Scientist: The target is a YdhG-like domain-containing protein from Actinomycetota. Everything said here about structure or binding is the output of computation, and none of it has been measured.
Target sequence: MPRTVIDDYLDTVAPVPRATLEKLRQDLHSLLPGVEECISYGLPAFRHDGVVLAAFAAGKQFCSYYPMSGSVLSRIPEAERFEQTKGSLHFDHDRPLPKALVKKMVNERRRIELEKRAKRVKK
Starting binder sequence: NILIYIYIIALSFKKYLEKKLVKERPGGGRDPGRIIFLFDIIFILEEIIDELEDLIDEEEESQ

The two are predicted to dock like this:
């Protein structure tokens, strides 16, 4: 796979969180064939069918997953065991997110986008 | 109409915060608390904007 902007980001990340975020990156590609890597809001991000579905970052104390909507995490019971805010889910540098949870988060984000599109078309 | 004024202000504030977020460097080894805070506010604004659009549409349909 050719070098992308996400490779540039990961080169700046310490080895343990780098491996954890690399696993998340691979899971997103597996779940979303044809997903594009990009920068969104200054963060490494993943665009699929024109929609940014996910972004992530490594912080000093933990990694963050950004579901790109404030309505995703509250609808996923499996997310409740992670520290979170309205728009971010936090995980330890050495504890990759389960692929099943990532799947639920991206699917919920896509559902929200489809609902918004249907609402605007009806108007 | 007060709803339209509030709506325009919310859109402008969201765009301002989006520009601020783009200028943040999410580099490894630094606490992303500022990025998290900005995202939370942006997403709250998105929900408010959606509600305002519904209220504005409802008012227009009743005229």
């Amino acid at each position: 796979m050719p070098r992308t902007v996400i490779d540039d980001y990961l080169d700046t990340v310490a080895p343990v969180p780098r491996a954890t975020l690399e696993k998340l990156r691979q899971d997103l590609h597996s779940l979303l064939p044809g997903v594009e890597e990009c920068i969104s809001y200054g963060l490494p991000a993943f665009r699929h069918d024109g929609v940014v579905l996910a972004a992530f970052a490594a912080g000093k104390q933990f990694c963050s997953y950004y579901p790109m909507s404030g309505s995703v995490l509250s609808r996923i019971p499996e997310a409740e065991r992670f520290e979170q805010t309205k728009g971010s889910l936090h995980f330890d540098h050495d504890r990759p997110l389960p692929k099943a949870l990532v799947k639920k988060m991206v699917n919920e984000r896509r559902r929200i986008e489809l609902e918004k599109r249907a609402k605007r078309v009806k108007k | 109409n007060i709803l339209i004024y509030i709506y325009i202000i919310a859109l402008s504030f969201k765009k301002y915060l989006e520009k601020k977020l783009v200028k943040e460097r999410p580099g490894g080894g630094r606490d992303p608390g500022r990025i998290i805070f900005l995202f939370d506010i942006i997403f709250i604004l998105e929900e408010i904007i959606d509600e305002l659009e519904d209220l504005i549409d409802e008012e227009e349909e009743s005229q």
The first mutant carries L21→M, in the binder's first helix. How does it compare with the starting design?

Colleague: It is predicted to bind about as well, so the starting design stays the current lead. L21 lies against the target's Y41, a loop residue, and M21 does the same. Both side chains are greasy and similar in size, which probably explains why so little changes. The mutant also gains a hydrogen bond from the backbone of the binder's G28 to the target's T12, but that brings no visible benefit in the ranking.

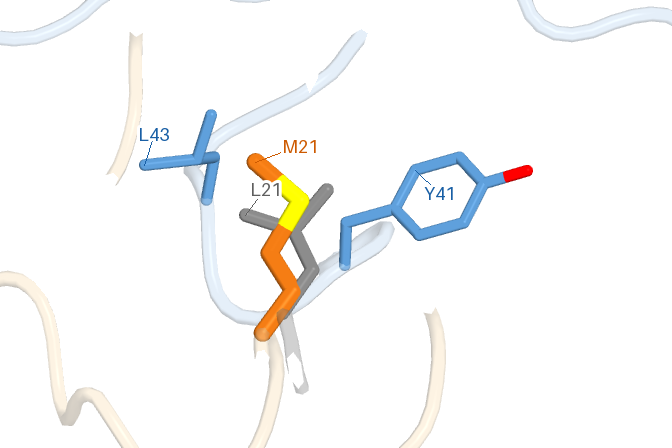
Close-up of L21→M, with the old side chain in gray, the new one in orange and the target's Y41 and L43 in blue. Throughout, dashed lines are the polar contacts of just the one model drawn; the text follows the consensus of the predictions, so the two can differ.

Scientist: Next is F43→Y, in the binder's second helix. It keeps the aromatic ring and adds a hydroxyl. What happens?

Colleague: Computed binding is essentially unchanged, and the lead stays as it is. F43 sits against the target's M68, S69, G70 and G87. Y43 keeps all four, also touches the target's K86, and makes a hydrogen bond to the backbone of S69. Elsewhere, the binder's E47 loses its hydrogen bond to the target's S71, and D50 loses its salt bridge with K116. The gains and losses may roughly cancel, though the contacts can't prove it.

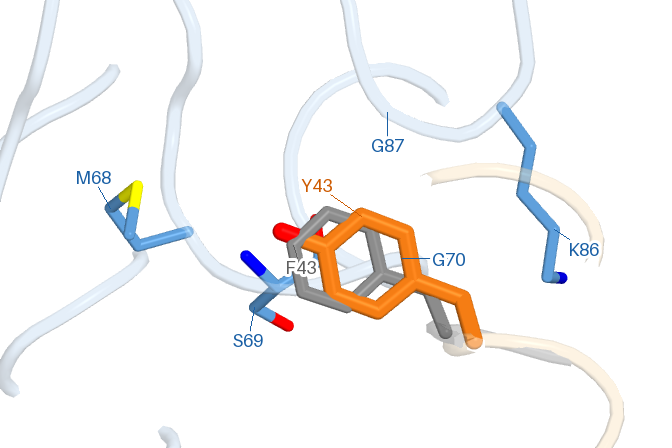
Close-up of F43→Y, showing the old and new side chains with the target's M68, S69, G70, K86 and G87.

Scientist: I36→N looks more drastic, a greasy side chain in the second helix replaced by a polar one. Does the lead survive it?

Colleague: It does, and so does the mutant: the two rank about the same, so the mutation isn't carried forward. I36 rests against the target's F62, Y66, T85, S88 and H90. N36 gives up most of that greasy contact, keeping only S88, but forms hydrogen bonds to S64, Y66 and H90. A likely reading is that the new polar contacts make up for the lost hydrophobic ones. This patch of the target offers both kinds of partner.

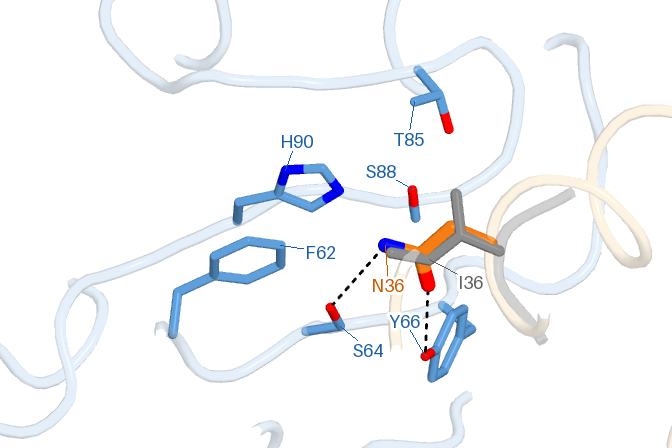
Close-up of I36→N, with the target's F62, S64, Y66, T85, S88 and H90.

Scientist: Now the loop between the two helices. R30→Q removes a positive charge but keeps a polar side chain. Any effect?

Colleague: No real difference is predicted, and the lead is unchanged. R30 only grazes the target's G59 and K60, and Q30 only grazes A58 and G59. With so little contact on either side of the swap, there is probably not much for the mutation to gain or lose.

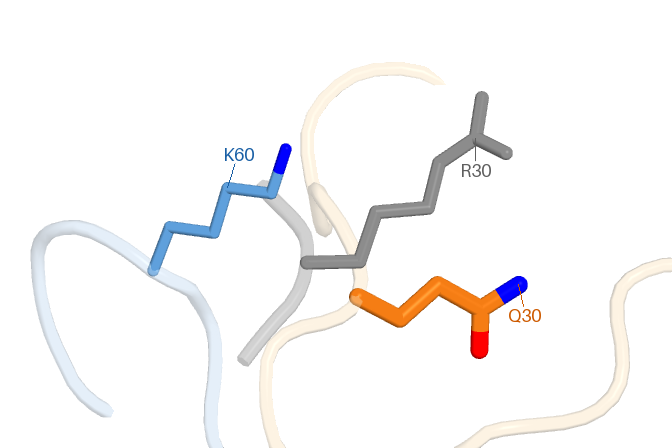
Close-up of R30→Q, with the target's K60.

Scientist: G27→F, in the same loop, puts a large aromatic ring where there was no side chain at all. What does the model make of it?

Colleague: The mutant ranks level with the lead, which stays in place. G27 has no lasting contact with the target, whereas F27 reaches Y9, T12 and I39. In exchange, the binder's neighboring P26 loses its contact with Y9. Part of the new contact may therefore just replace an old one, but the contacts don't fully explain why three new neighbors add nothing to the predicted result.

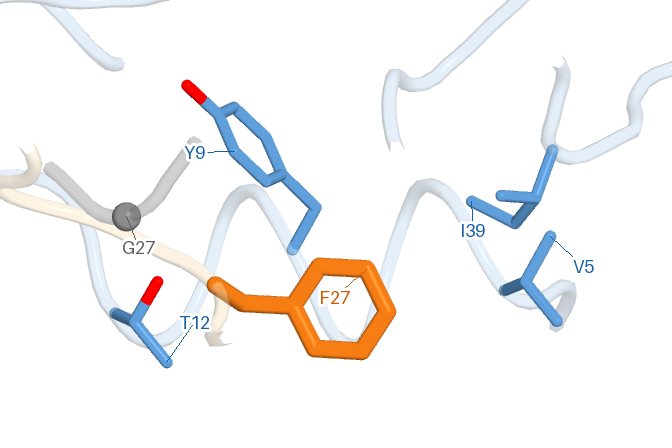
Close-up of G27→F, with the target's V5, Y9, T12 and I39.

Scientist: Still in the loop, P32→E trades a rigid, nonpolar residue for a flexible acid. Better or worse?

Colleague: The mutant is predicted to improve binding, and it becomes the current lead. P32 touches the target's G59 and F62. E32 keeps both contacts and adds hydrogen bonds to the backbone of K60 and Q61. The likely advantage is that glutamate can bond with polar groups along this stretch of the target, which proline's side chain cannot do.

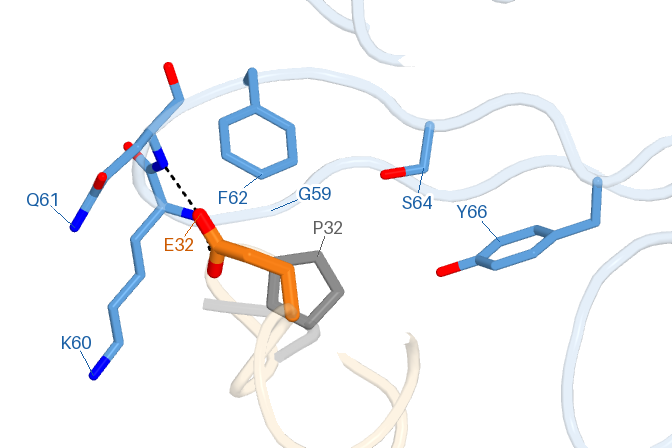
Close-up of P32→E, with the target's G59, K60, Q61, F62, S64 and Y66.

Scientist: So E32 is now in the lead. On top of it comes E18→F, in the first helix, an acid replaced by an aromatic ring. How does that do?

Colleague: It ranks worse, so E18 stays. In the lead, E18 both touches the target's Y41 and makes a hydrogen bond to it. F18 still lies against Y41, but the hydrogen bond is gone. The loss of that polar interaction is a plausible reason for the weaker prediction, since the greasy contact alone doesn't seem to make up for it.

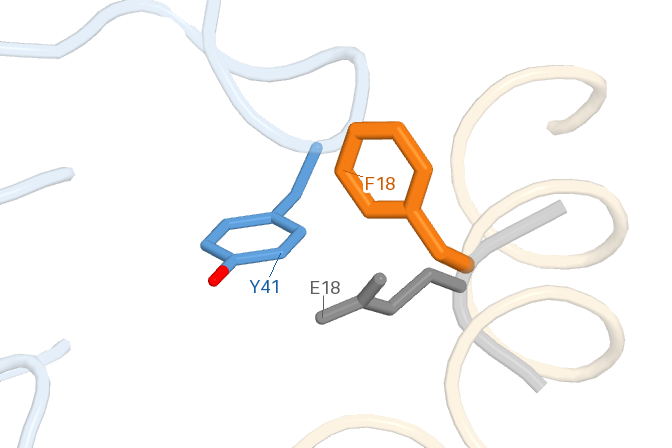
Close-up of E18→F, with the target's Y41.

Scientist: One turn further along that helix, V22→A trims a small greasy side chain to a smaller one. Does the trimming cost anything?

Colleague: Nothing noticeable: computed binding holds steady, and V22 remains in the lead. Both V22 and A22 touch the target's Y41. The difference in size is modest and the contact survives, so a near tie is unsurprising.

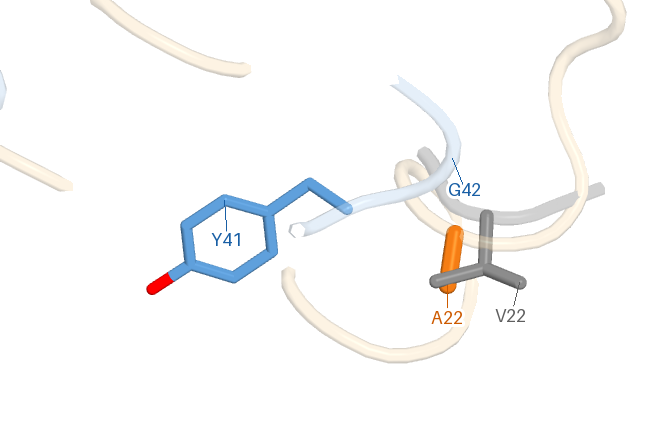
Close-up of V22→A, with the target's Y41 and G42.

Scientist: F39→V, in the second helix, is a bigger cut, from an aromatic ring to a short branched side chain. What is the result?

Colleague: The modelled interaction gets stronger, and this mutant takes over as the lead, now carrying P32→E/F39→V. The contacts don't explain why. F39 touches the target's Y41, L43, Y66 and M68, while V39 keeps only Y66. The binder's E18 also loses its hydrogen bond to Y41, V22 loses its contact with Y41, and E32 no longer touches F62. By a simple count this should look worse. Perhaps the bulky ring is a poor fit here and the smaller side chain relieves it, but that is a guess.

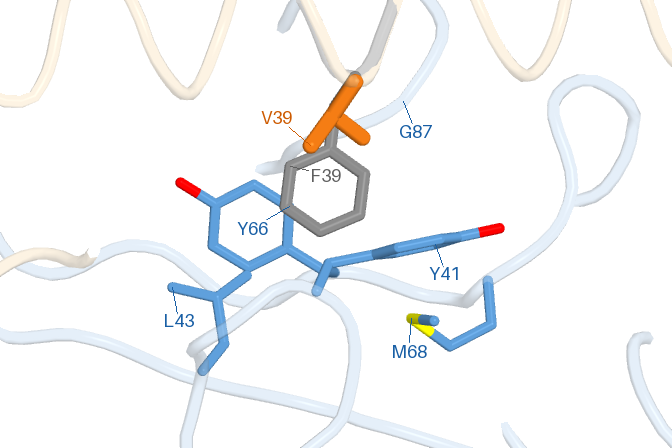
Close-up of F39→V, with the target's Y41, L43, Y66, M68 and G87.

Scientist: That is a useful warning against counting contacts. In the new lead, I36→V removes a single carbon from the second helix. Is that harmless?

Colleague: Far from it: the mutant ranks far worse, and the lead keeps I36. In this lead, I36 touches the target's F62, Y66 and T85, while V36 touches only T85. Valine is the shorter side chain, so it probably fills this greasy patch less well. Unlike the earlier N36, it also has no polar group with which to form hydrogen bonds in compensation.

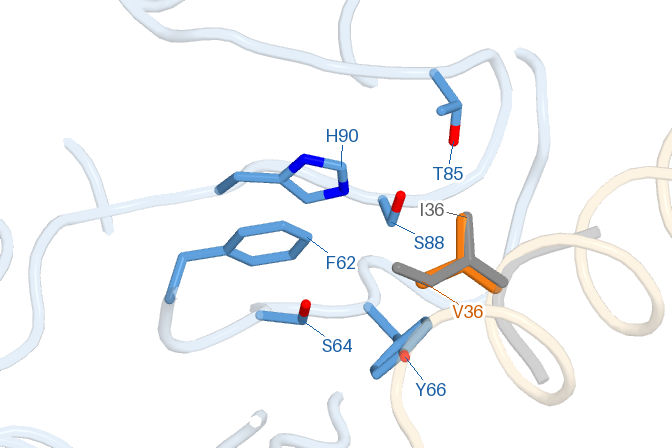
Close-up of I36→V, with the target's F62, S64, Y66, T85, S88 and H90.

Scientist: V22→A comes up again, this time with E32 and V39 already in place. Is it still neutral?

Colleague: Not this time. The mutant is predicted to improve binding and becomes the lead, with P32→E/F39→V/V22→A. Residue 22 has no lasting contact with the target before or after the mutation, so any effect must be indirect. Elsewhere, the binder's E18 regains its hydrogen bond to the target's Y41, and P26 gains contact with G42. Those changes may contribute, but the contacts can't show how a smaller residue 22 brings them about. The same mutation made no clear difference while F39 was present, so its value seems to depend on its surroundings.

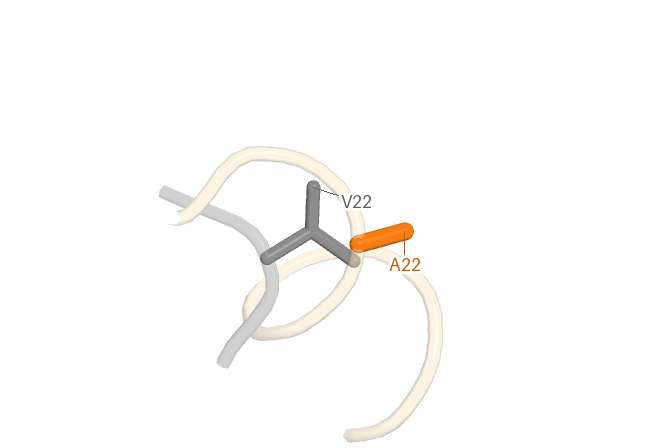
Close-up of V22→A, where no target residue is close enough to be drawn.

Scientist: Back to position 21, where methionine made little difference. Now it is L21→T, which is smaller and partly polar. How does it fare?

Colleague: Badly: computed binding drops by a large margin, and L21 stays. T21 still touches the target's Y41, so the contact isn't lost outright, but a short side chain with a hydroxyl probably offers that ring less greasy surface than leucine or methionine. The damage also appears elsewhere. E18 loses its hydrogen bond to Y41, the backbone bond between the binder's G29 and the target's A58 disappears, and E32 loses its hydrogen bond to Y66.

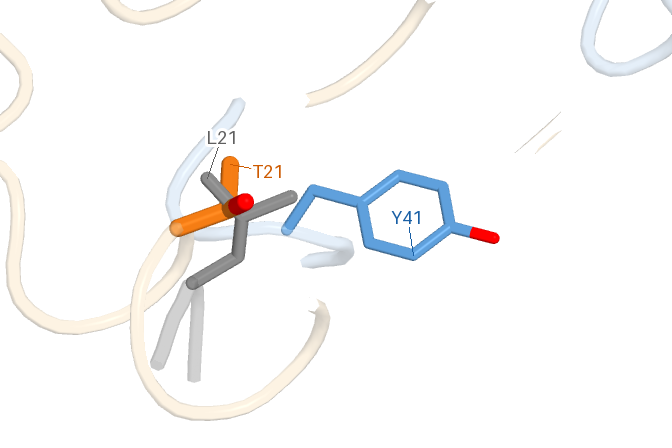
Close-up of L21→T, with the target's Y41.

Scientist: R25→M sits where the first helix gives way to the loop, and it swaps a positive charge for a greasy side chain. Does the lead hold?

Colleague: Yes, because the mutant ranks worse. Neither R25 nor M25 has a lasting contact with the target, so the residue's own contacts don't explain the drop. What does change is nearby: E18 loses its hydrogen bond to the target's Y41, and P26 loses its contact with G42. How the mutation leads to those losses remains unclear.

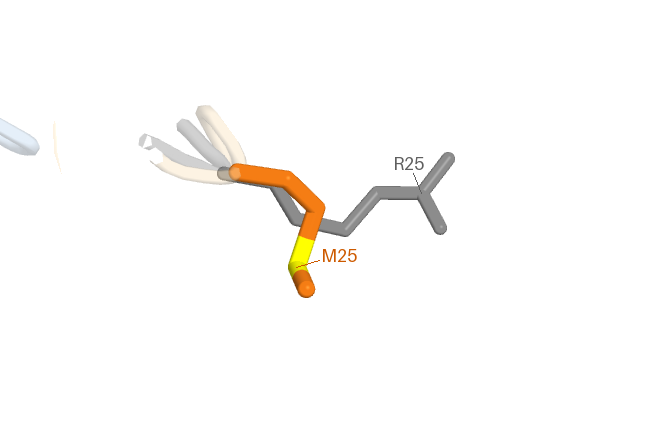
Close-up of R25→M, where no target residue is close enough to be drawn.

Scientist: I36→V is tried once more, now with A22 in the lead. Does the new background rescue it?

Colleague: No, the predicted interaction is again far weaker, and I36 stays. V36 holds on to the target's Y66 and T85 this time but still loses F62. Three hydrogen bonds vanish as well: E18 to Y41, E32 to Y66, and the one between the backbones of the binder's R30 and the target's K60. The shorter side chain again seems a poor substitute for isoleucine.

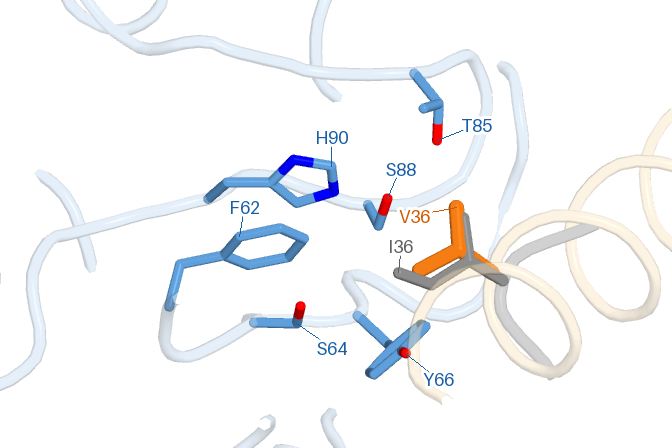
Close-up of I36→V in the later lead, with the target's F62, S64, Y66, T85, S88 and H90.

Scientist: Glutamate at position 32 came in early. What does E32→A, which removes the acid, do to the current lead?

Colleague: It is predicted to impair binding, so E32 stays. In this lead, E32 touches the target's G59 and makes a hydrogen bond to Y66. A32 merely brushes G59 and cannot replace that bond with its side chain, which is the likeliest reason for the drop. The binder's P26 also loses contact with I39, and V39 loses contact with Y41.

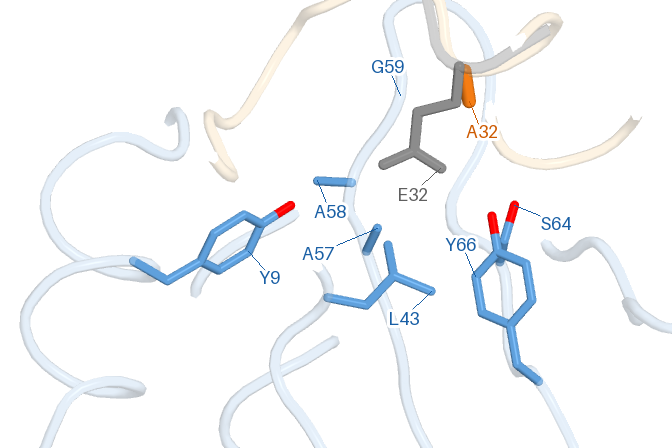
Close-up of E32→A, with the target's Y9, L43, A57, A58, G59, S64 and Y66.

Scientist: And R30→K, which keeps the positive charge in the loop?

Colleague: It ranks about even with the lead, which doesn't change. In both versions, the backbone of residue 30 bonds with the backbone of the target's K60. The side chain isn't part of that bond, so swapping one positively charged residue for another probably matters little.

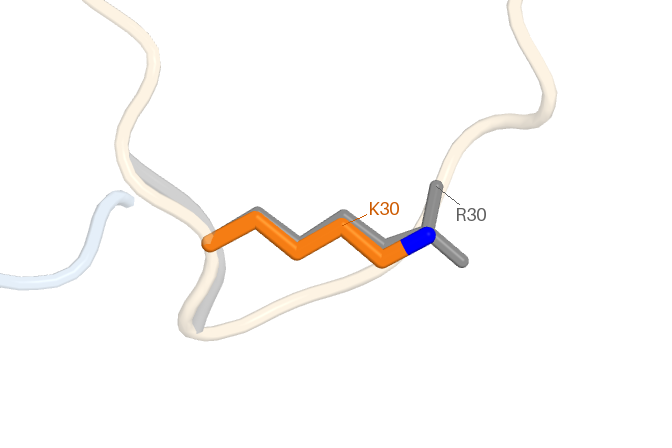
Close-up of R30→K, where no target residue is close enough to be drawn.

Scientist: Which design comes out on top, then?

Colleague: The one carrying P32→E/F39→V/V22→A. It ranks far better than the starting design, and its interface is modelled with confidence, though whether it really binds is unknown.
Final binder sequence: NILIYIYIIALSFKKYLEKKLAKERPGGGRDEGRIIFLVDIIFILEEIIDELEDLIDEEEESQ

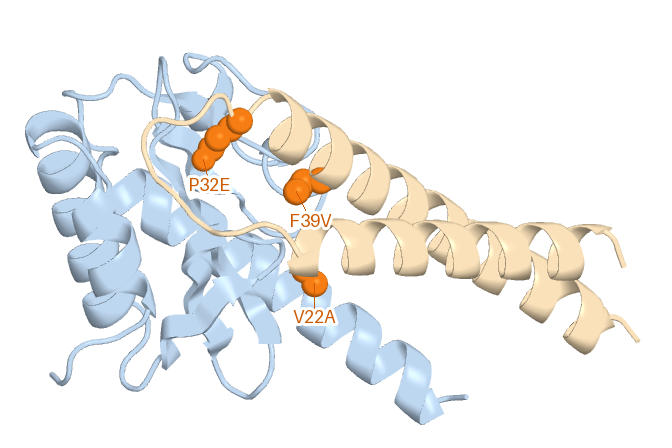
The whole final complex, with the target in pale blue, the binder in pale orange and the side chains that differ from the start as orange spheres.

Scientist: What do the predictions say this target wants from a binder?

Colleague: Around the target's Y41, they favor a longer greasy side chain at position 21, where leucine and methionine rank alike and threonine ranks far worse. They also favor keeping glutamate at 18, which can bond to Y41 as well as touch it; phenylalanine does less well there.

Scientist: And the second helix?

Colleague: Position 36 faces the target's F62, Y66 and T85, and isoleucine suits it. Valine does far worse in both attempts. Asparagine matches isoleucine, but only in the starting design, so it may not transfer to the final one. At 43, an aromatic ring works against M68, S69, G70 and G87, with or without a hydroxyl. At 39, valine beats phenylalanine, for reasons the contacts don't reveal.

Scientist: Which lessons concern the loop?

Colleague: The clearest is a polar, acidic side chain at 32. Glutamate beats proline in one background and alanine in another, and it finds hydrogen bonds near the target's K60 or at Y66. Position 30 tolerates arginine, glutamine or lysine, and a large ring at 27 adds no predicted benefit. Arginine at 25 is best kept, even though its role is unexplained.

Scientist: Is there anything to treat with more caution?

Colleague: Alanine at 22 helps only once E32 and V39 are both present, and it is neutral with E32 alone, so it is not a general rule. The binder's acids in the second helix also look sensible: in the final model D40 bonds to T85 and to the backbone of G87, while E47 and D54 pair with the target's K86 and K119. None of those three is mutated here, so their importance is an inference from charge and polarity. What the predictions advise against is shortening I36 to valine, putting threonine at 21, or giving up the glutamates at 18 and 32.